Designing a nanobody against a Nitrospirales histidine kinase domain protein

The target is a signal transduction histidine kinase dimerisation/phosphoacceptor domain-containing protein from Nitrospirales.

Target sequence: MMTQQSTPITNTSLPGLPDDSAQNGKLLHSLSNKLLPIVVFSELALRRCEDEQLKRQLEKIHGAAEQARDILVEIRGLHAAKKS

Starting nanobody, numbered sequentially along the chain: QVQLVESGGGLVQPGGSLRLSCAASGFTLSDYNMNWVRQPPGKGLEWVSGIYKGGGLITYADSVEGRFTIIRDNDKKMVYLQMTSLKTEDTAVYYCAREGKRGGYSSGDDGPVEGQGTQVTVSS

Backbone model:
Amino acid sequence: MMTQQSTPITNTSLPGLPDDSAQNGKLLHSLSNKLLPIVVFSELALRRCEDEQLKRQLEKIHGAAEQARDILVEIRGLHAAKKS
Amino acid sequence: QVQLVESGGGLVQPGGSLRLSCAASGFTLSDYNMNWVRQPPGKGLEWVSGIYKGGGLITYADSVEGRFTIIRDNDKKMVYLQMTSLKTEDTAVYYCAREGKRGGYSSGDDGPVEGQGTQVTVSS
Repeated sequence: MMTQQSTPITNTSLPGLPDDSAQNGKLLHSLSNKLLPIVVFSELALRRCEDEQLKRQLEKIHGAAEQARDILVEIRGLHAAKKS
Repeated sequence: QVQLVESGGGLVQPGGSLRLSCAASGFTLSDYNMNWVRQPPGKGLEWVSGIYKGGGLITYADSVEGRFTIIRDNDKKMVYLQMTSLKTEDTAVYYCAREGKRGGYSSGDDGPVEGQGTQVTVSS
């Protein structure tokens, strides 16, 4: 006989758990302020760069920063929906 | 033809206010992330503020947060930078910049664009 001895995982609904929504919003805002300059400056550097090897490296940085920014916007959208 | 034209710069005293305008033409403004960058005298470019195309993200450099406000008006094809509590270190040429679309970096029509800039001078 195999007995499942763990308590139900759903008991995490304890009413005393802190609401971190305001702190998460501040962290998302701060992260956005750090990430946007990376997107913008890597793109501006690409425009002025004539070294093809450096240009390829900047393209990777810019692409990764763009993807991170898009993920962040999606996270902020999910966060806003939960508050309402 | 894709074009950005900045205006509204000028001479202002410390503590004063200015509103910069950026007129966009040749593209659908609502499809693009828009930014303000600036170049102080004898220095490199500094990012100032950005506004995401979907309206979900507005960002500011630490040095201007609380003093500057970026505004997008897609119907008028305008982007603004409302500046208040201006300081001498805000003296710069200010540029309006359109980000390239994802995957459009190597494409001319979807690539990044910037204007010619407008001079802001904050001095007593």

All structures and binding outcomes here are predicted, and none has been measured.

The first candidate, R98Y with G100H, is computed to be unfavorable. In the starting binder, Arg98 only grazes target Glu43, while the Gly100 backbone hydrogen-bonds to it. The variant has no reliable pose, perhaps because two new rings crowd this close approach.

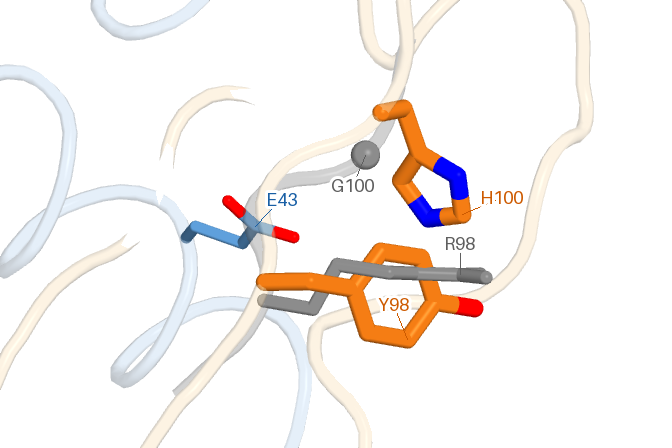
R98Y and G100H near target Glu43, with old side chains in gray, new ones in orange and target residues in blue. Each close-up shows one of several predicted models, with close polar atoms joined by dashes; the description keeps to bonds found in a majority of the models.

R102P with P112F is computed to be neutral. Binder position 102 loses its salt bridge to target Asp70, while Phe112 adds target Val40 and Leu44 to the proline's contacts with Glu43 and Arg47. The effects may cancel, or both may be small. The starting design stays.

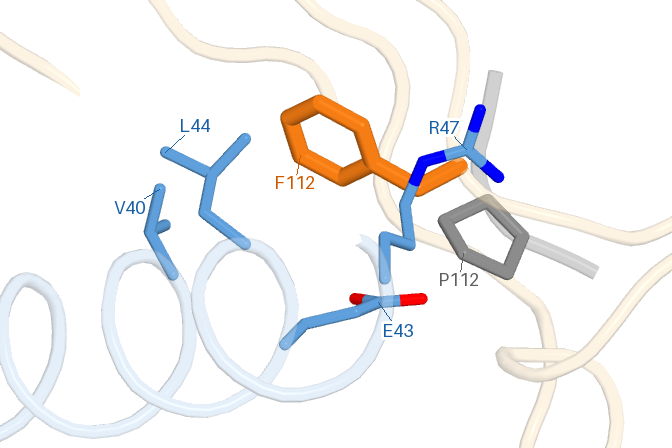
P112F beside target Val40, Glu43, Leu44 and Arg47.

The pairing of Y52H and T59S is computed to be favorable. His52 keeps the tyrosine's contact with target Val73 but gives up Arg69 and Asp70. Ser59 hydrogen-bonds to target Ser32 and lies against Asn33 and Leu36, and the binder's Gly56 backbone gains a bond to target Arg76. Smaller side chains may let this edge settle closer. Both substitutions are kept.

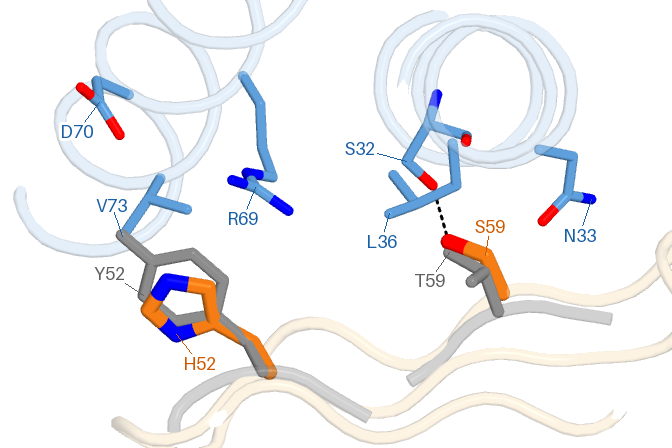
Y52H and T59S with target Ser32, Asn33, Leu36, Arg69, Asp70 and Val73.

Next come N33S and P112L, together computed to be favorable. Binder position 33 only brushes target Arg69 in either form. Leu112 trades the proline's contact with target Arg47 for Leu44, a natural hydrophobic partner, and adds a backbone hydrogen bond to Glu43. Binder His52 also reaches target Arg69. The pair joins the best design so far.

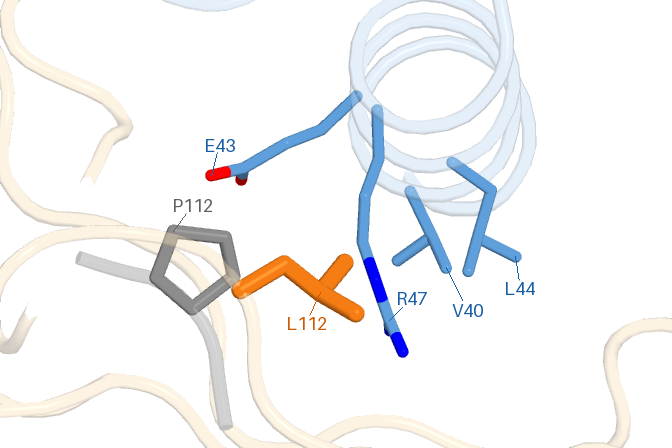
P112L among target Val40, Glu43, Leu44 and Arg47.

E99R with R102K is computed to be strongly unfavorable. Binder Glu99 normally rests on target Val40 and pairs with Arg69, while Arg102 pairs with target Asp70. The variant cannot be placed with confidence. Lysine preserves the charge at 102, so the likelier cause is Arg99 facing another arginine.

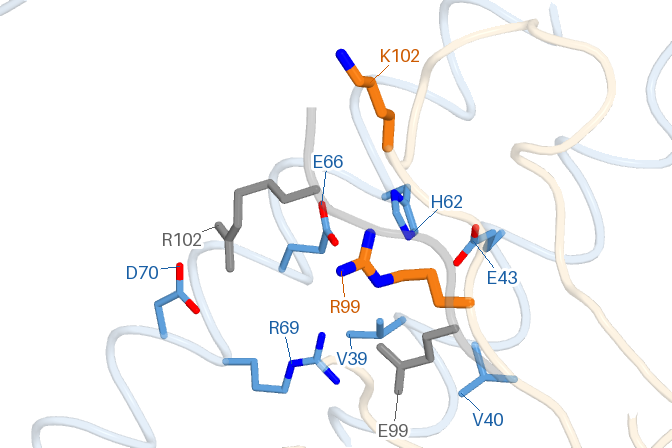
E99R and R102K overlaid on the earlier pose, near target Val40, Glu66, Arg69 and Asp70.

A candidate carrying S59Y and E99D is computed to be highly unfavorable, and no dependable complex emerges. Tyrosine may be too bulky where the binder's serine bonds to target Ser32, and aspartate, though still acidic, may be too short to reach target Arg69.

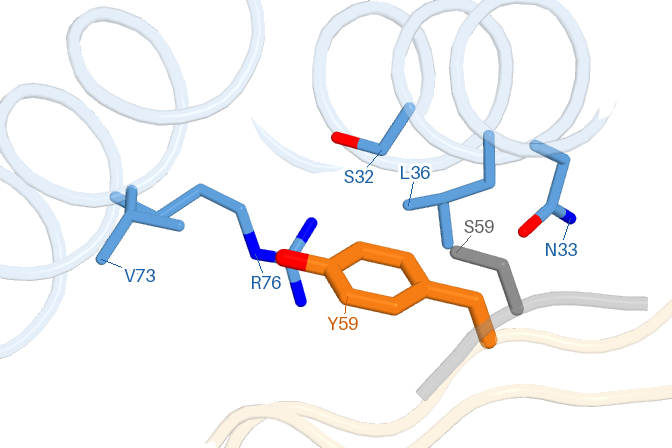
S59Y with target Ser32, Asn33, Leu36, Val73 and Arg76.

G56W plus L112W is computed to make little difference and is not adopted. Trp56 reaches target Gly77, and Trp112 extends the leucine's coverage to target Val40 and Arg47. However, binder Asn35 loses target Val40, and binder Glu99 sits near the like-charged target Glu43, possibly offsetting the added surface.

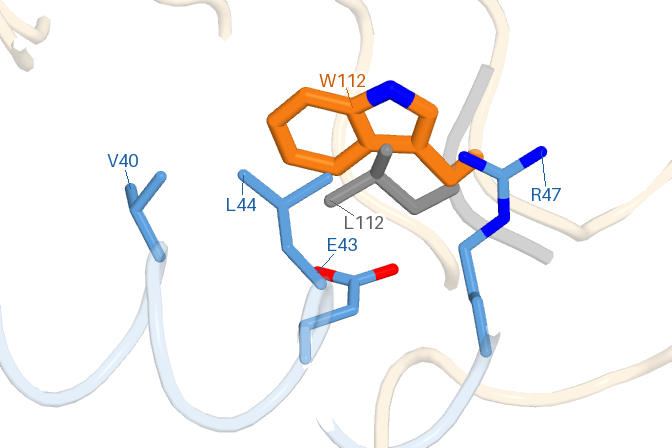
L112W against target Val40, Glu43, Leu44 and Arg47.

With S33Y and E99K, the result is computed to be strongly unfavorable. A large ring replaces a serine that just skims target Arg69, lysine replaces that arginine's acidic partner, and the pose becomes uncertain. Charge repulsion is again plausible, though crowding by Tyr33 could contribute.

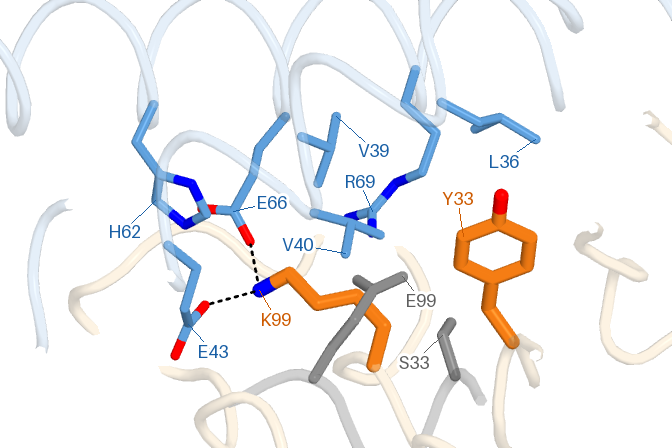
S33Y and E99K near target Val40, Glu43, Glu66 and Arg69.

N35F with G56D is computed to be strongly favorable. Phe35 meets target Val40 as the asparagine does, but offers a nonpolar surface better suited to valine. Where glycine scarcely touches target Arg76, Asp56 makes a backbone hydrogen bond to it and leans on Val73. Binder Val37 and Leu57 gain target Phe41 and Leu36, respectively. Better packing seems to outweigh the lost links from binder Ser59 to target Ser32 and binder Glu114 to target Arg47. This becomes the best design so far.

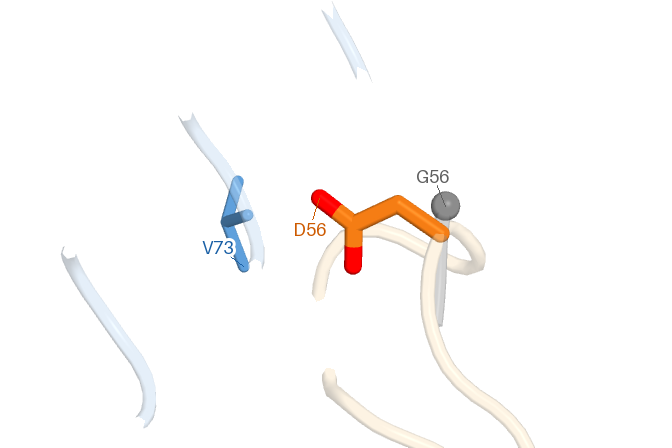
G56D beside target Val73.

Combining G100N and Y105L is computed to be markedly unfavorable. Asn100 lacks the glycine's backbone bond to target Glu43, and Leu105 holds none of the tyrosine's contacts with target Leu46, Glu59 and His62. Binder Glu99 and Leu112 also lose packing, which suggests that the whole loop shifts.

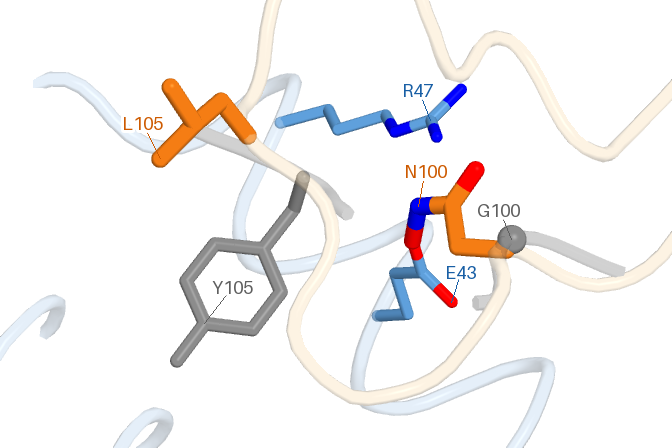
G100N and Y105L, with the old binder overlaid on the new pose, near target Glu43 and Arg47.

F35M and L112V together are computed to be very unfavorable. Met35 still touches target Val40, and Val112 keeps target Glu43 and Leu44 but not Arg47. Farther away, binder His52 and Leu57 lose target Arg69, and binder Glu99 loses target Val40. The larger originals may help seat the entire face.

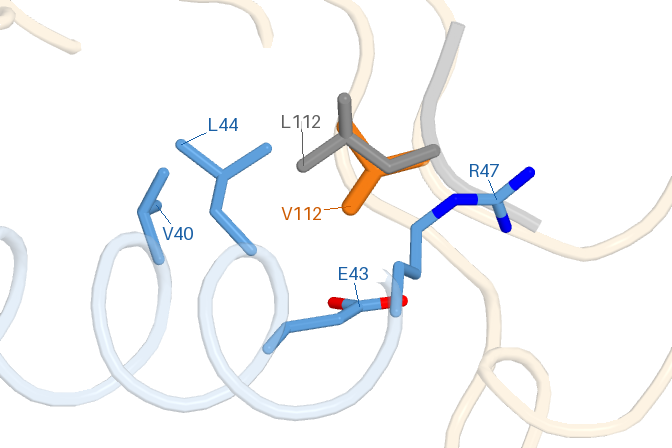
L112V with target Val40, Glu43, Leu44 and Arg47.

For L57E with S59T, the change is computed to be strongly unfavorable. Leu57 spans target Leu36, Arg69, Leu72, Val73 and Arg76, whereas glutamate leaves the hydrophobic residues for a hydrogen bond to His29 and a salt bridge with Arg76. Binder positions 59 and 60 both lose bonds to target Asn33. The new polar contacts apparently cannot make up for these losses.

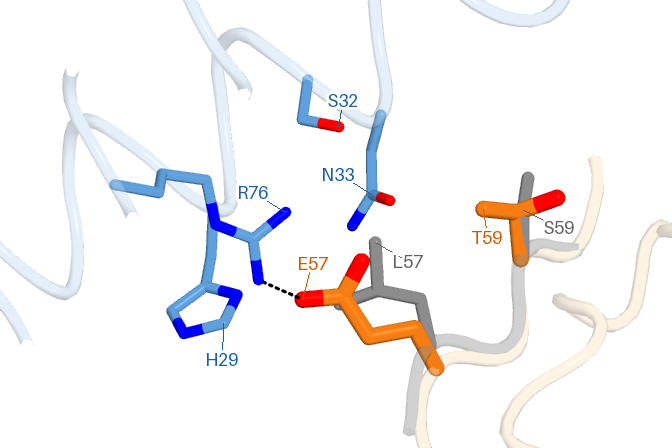
L57E and S59T, with the old binder overlaid on the new pose, near target His29, Ser32, Asn33 and Arg76.

G100D with G111V is computed to be heavily unfavorable and yields no trustworthy pose. Both binder glycines lie by target Glu43. Aspartate would bring like charges together, and either side chain could restrict a backbone shape that glycine allows.

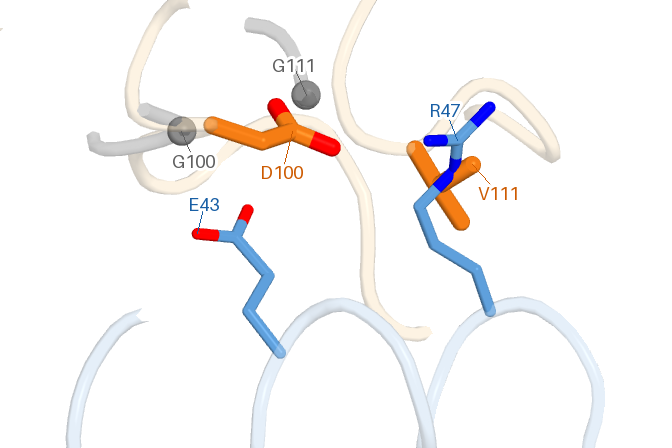
G100D and G111V overlaid on the earlier pose, near target Glu43 and Arg47.

The candidate with I58T and S59Y is computed to be strongly unfavorable. Binder position 58 stays peripheral. Tyr59 lies against target Ser32 and Leu36 without the serine's bond to the Asn33 backbone, and binder Val37, His52 and Asp56 all lose contacts, as if the ring wedges the surfaces apart.

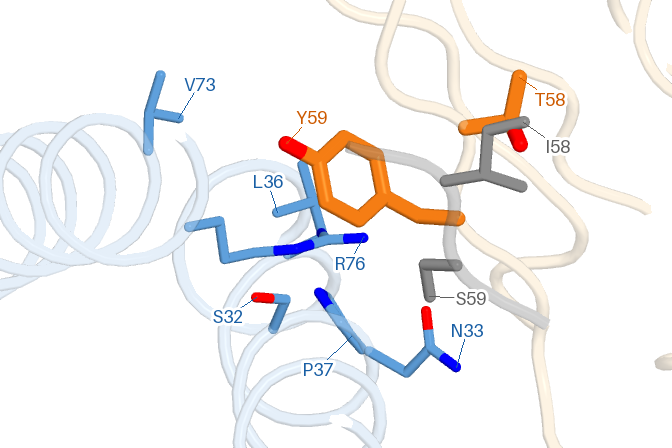
I58T and S59Y near target Ser32, Asn33, Leu36 and Pro37.

R102T with Y105M is computed to be about neutral and is not carried forward. Thr102 gives up salt bridges to target Glu66 and Asp70, and Met105 retains only target Glu59, while binder Leu112 gains a backbone bond to target Arg47. Those bridges may be worth little, as is common when water competes for the charges.

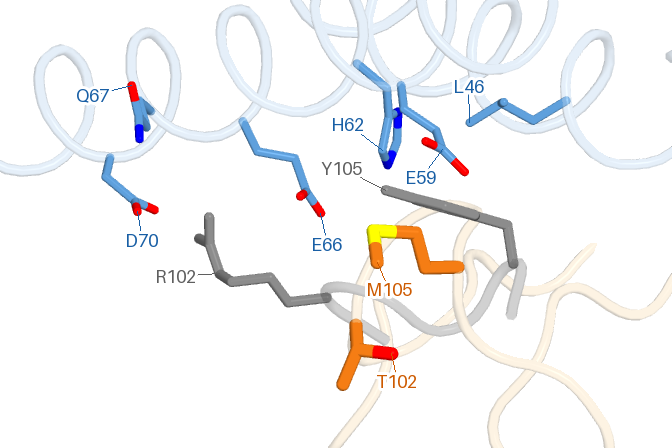
R102T and Y105M with target Leu46, Glu59, His62, Glu66 and Asp70.

Introducing S33G and R102M is computed to be unfavorable. Gly33 loses a faint contact with target Arg69, and Met102 stays against target Glu66 without the salt bridges. Since the previous candidate tolerates losing those bridges, extra flexibility at binder position 33 is a possible cause, but the contacts do not settle it.

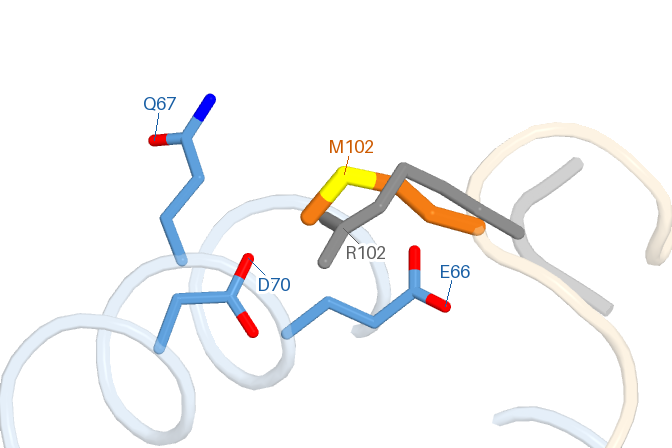
R102M beside target Glu66, Gln67 and Asp70.

D56T with G100N is computed to be unfavorable. Thr56 keeps the backbone bond to target Arg76 but leaves Val73. Asn100 touches and hydrogen-bonds to target Glu43, though the glycine's backbone bond is gone. Either loss could explain the result.

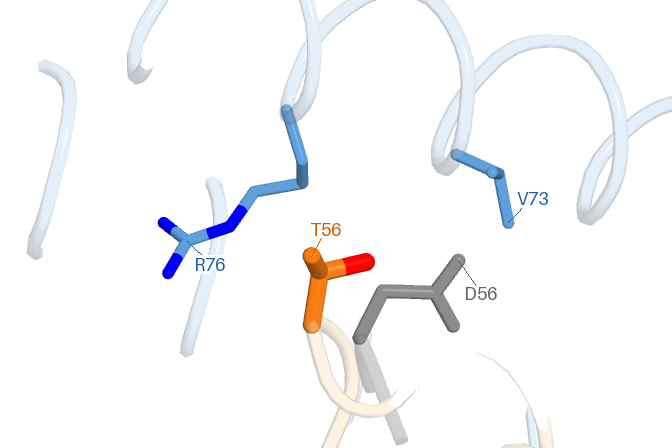
D56T near target Val73 and Arg76.

S59T paired with Y105L is computed to be strongly unfavorable. Thr59 loses the bond to the target's Asn33 backbone, and Leu105 keeps only target Leu46. Binder Leu57 slips off target Leu72 and Val73, and binder Glu99 off target Val40. Threonine's extra methyl may disturb the fit, although its effect is not isolated.

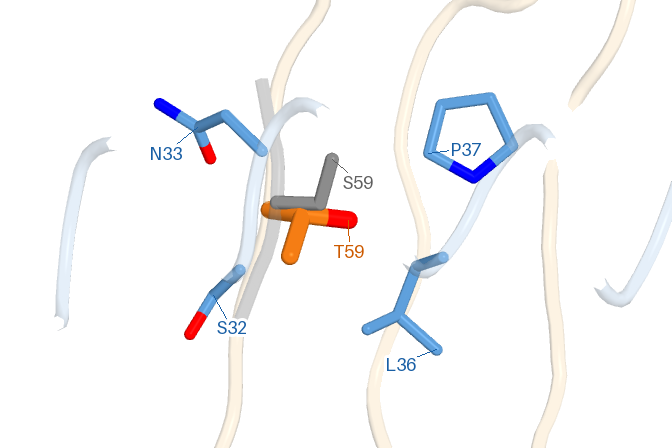
S59T with target Ser32, Asn33, Leu36 and Pro37.

The best design overall carries N33S, N35F, Y52H, G56D, T59S and P112L. It is computed to be far more favorable than the start, with moderate confidence in the predicted interface.

Its sequence: QVQLVESGGGLVQPGGSLRLSCAASGFTLSDYSMFWVRQPPGKGLEWVSGIHKGGDLISYADSVEGRFTIIRDNDKKMVYLQMTSLKTEDTAVYYCAREGKRGGYSSGDDGLVEGQGTQVTVSS

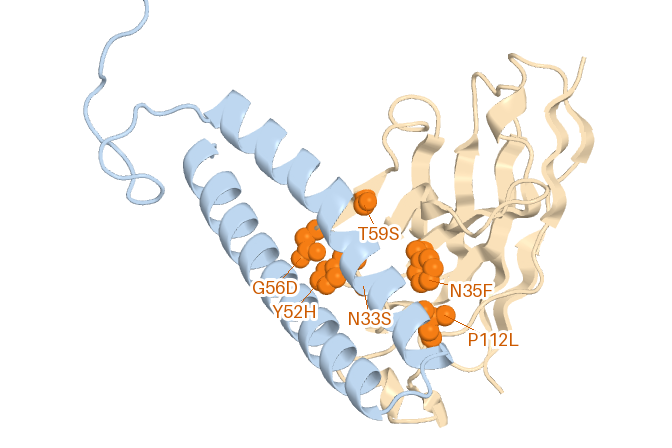
The final complex, with the target in pale blue, the binder in pale orange and side chains that differ from the start as orange spheres.

The predictions favor a binder that covers the hydrophobic face of the target's helices. Binder Phe35, Val37 and the unchanged Trp47 cover target Leu36, Pro37, Val40 and Phe41. Binder Leu57 reaches target Leu72 and Val73, and binder Leu112 meets target Leu44, where a tryptophan candidate brings no gain.

Around that core, they favor serine at binder position 59 beside target Asn33, glutamate at 99 opposite target Arg69, glycine at 100 against target Glu43, and His52 and Asp56 along the target's Arg69 to Arg76 stretch. Binder positions 102 and 105 look more tolerant, although both Leu105 candidates fare poorly. Because substitutions come in pairs, these individual preferences remain inferences. The predictions argue against glutamate at 57, anything larger than serine at 59, a shortened or positive residue at 99, and a side chain at 100.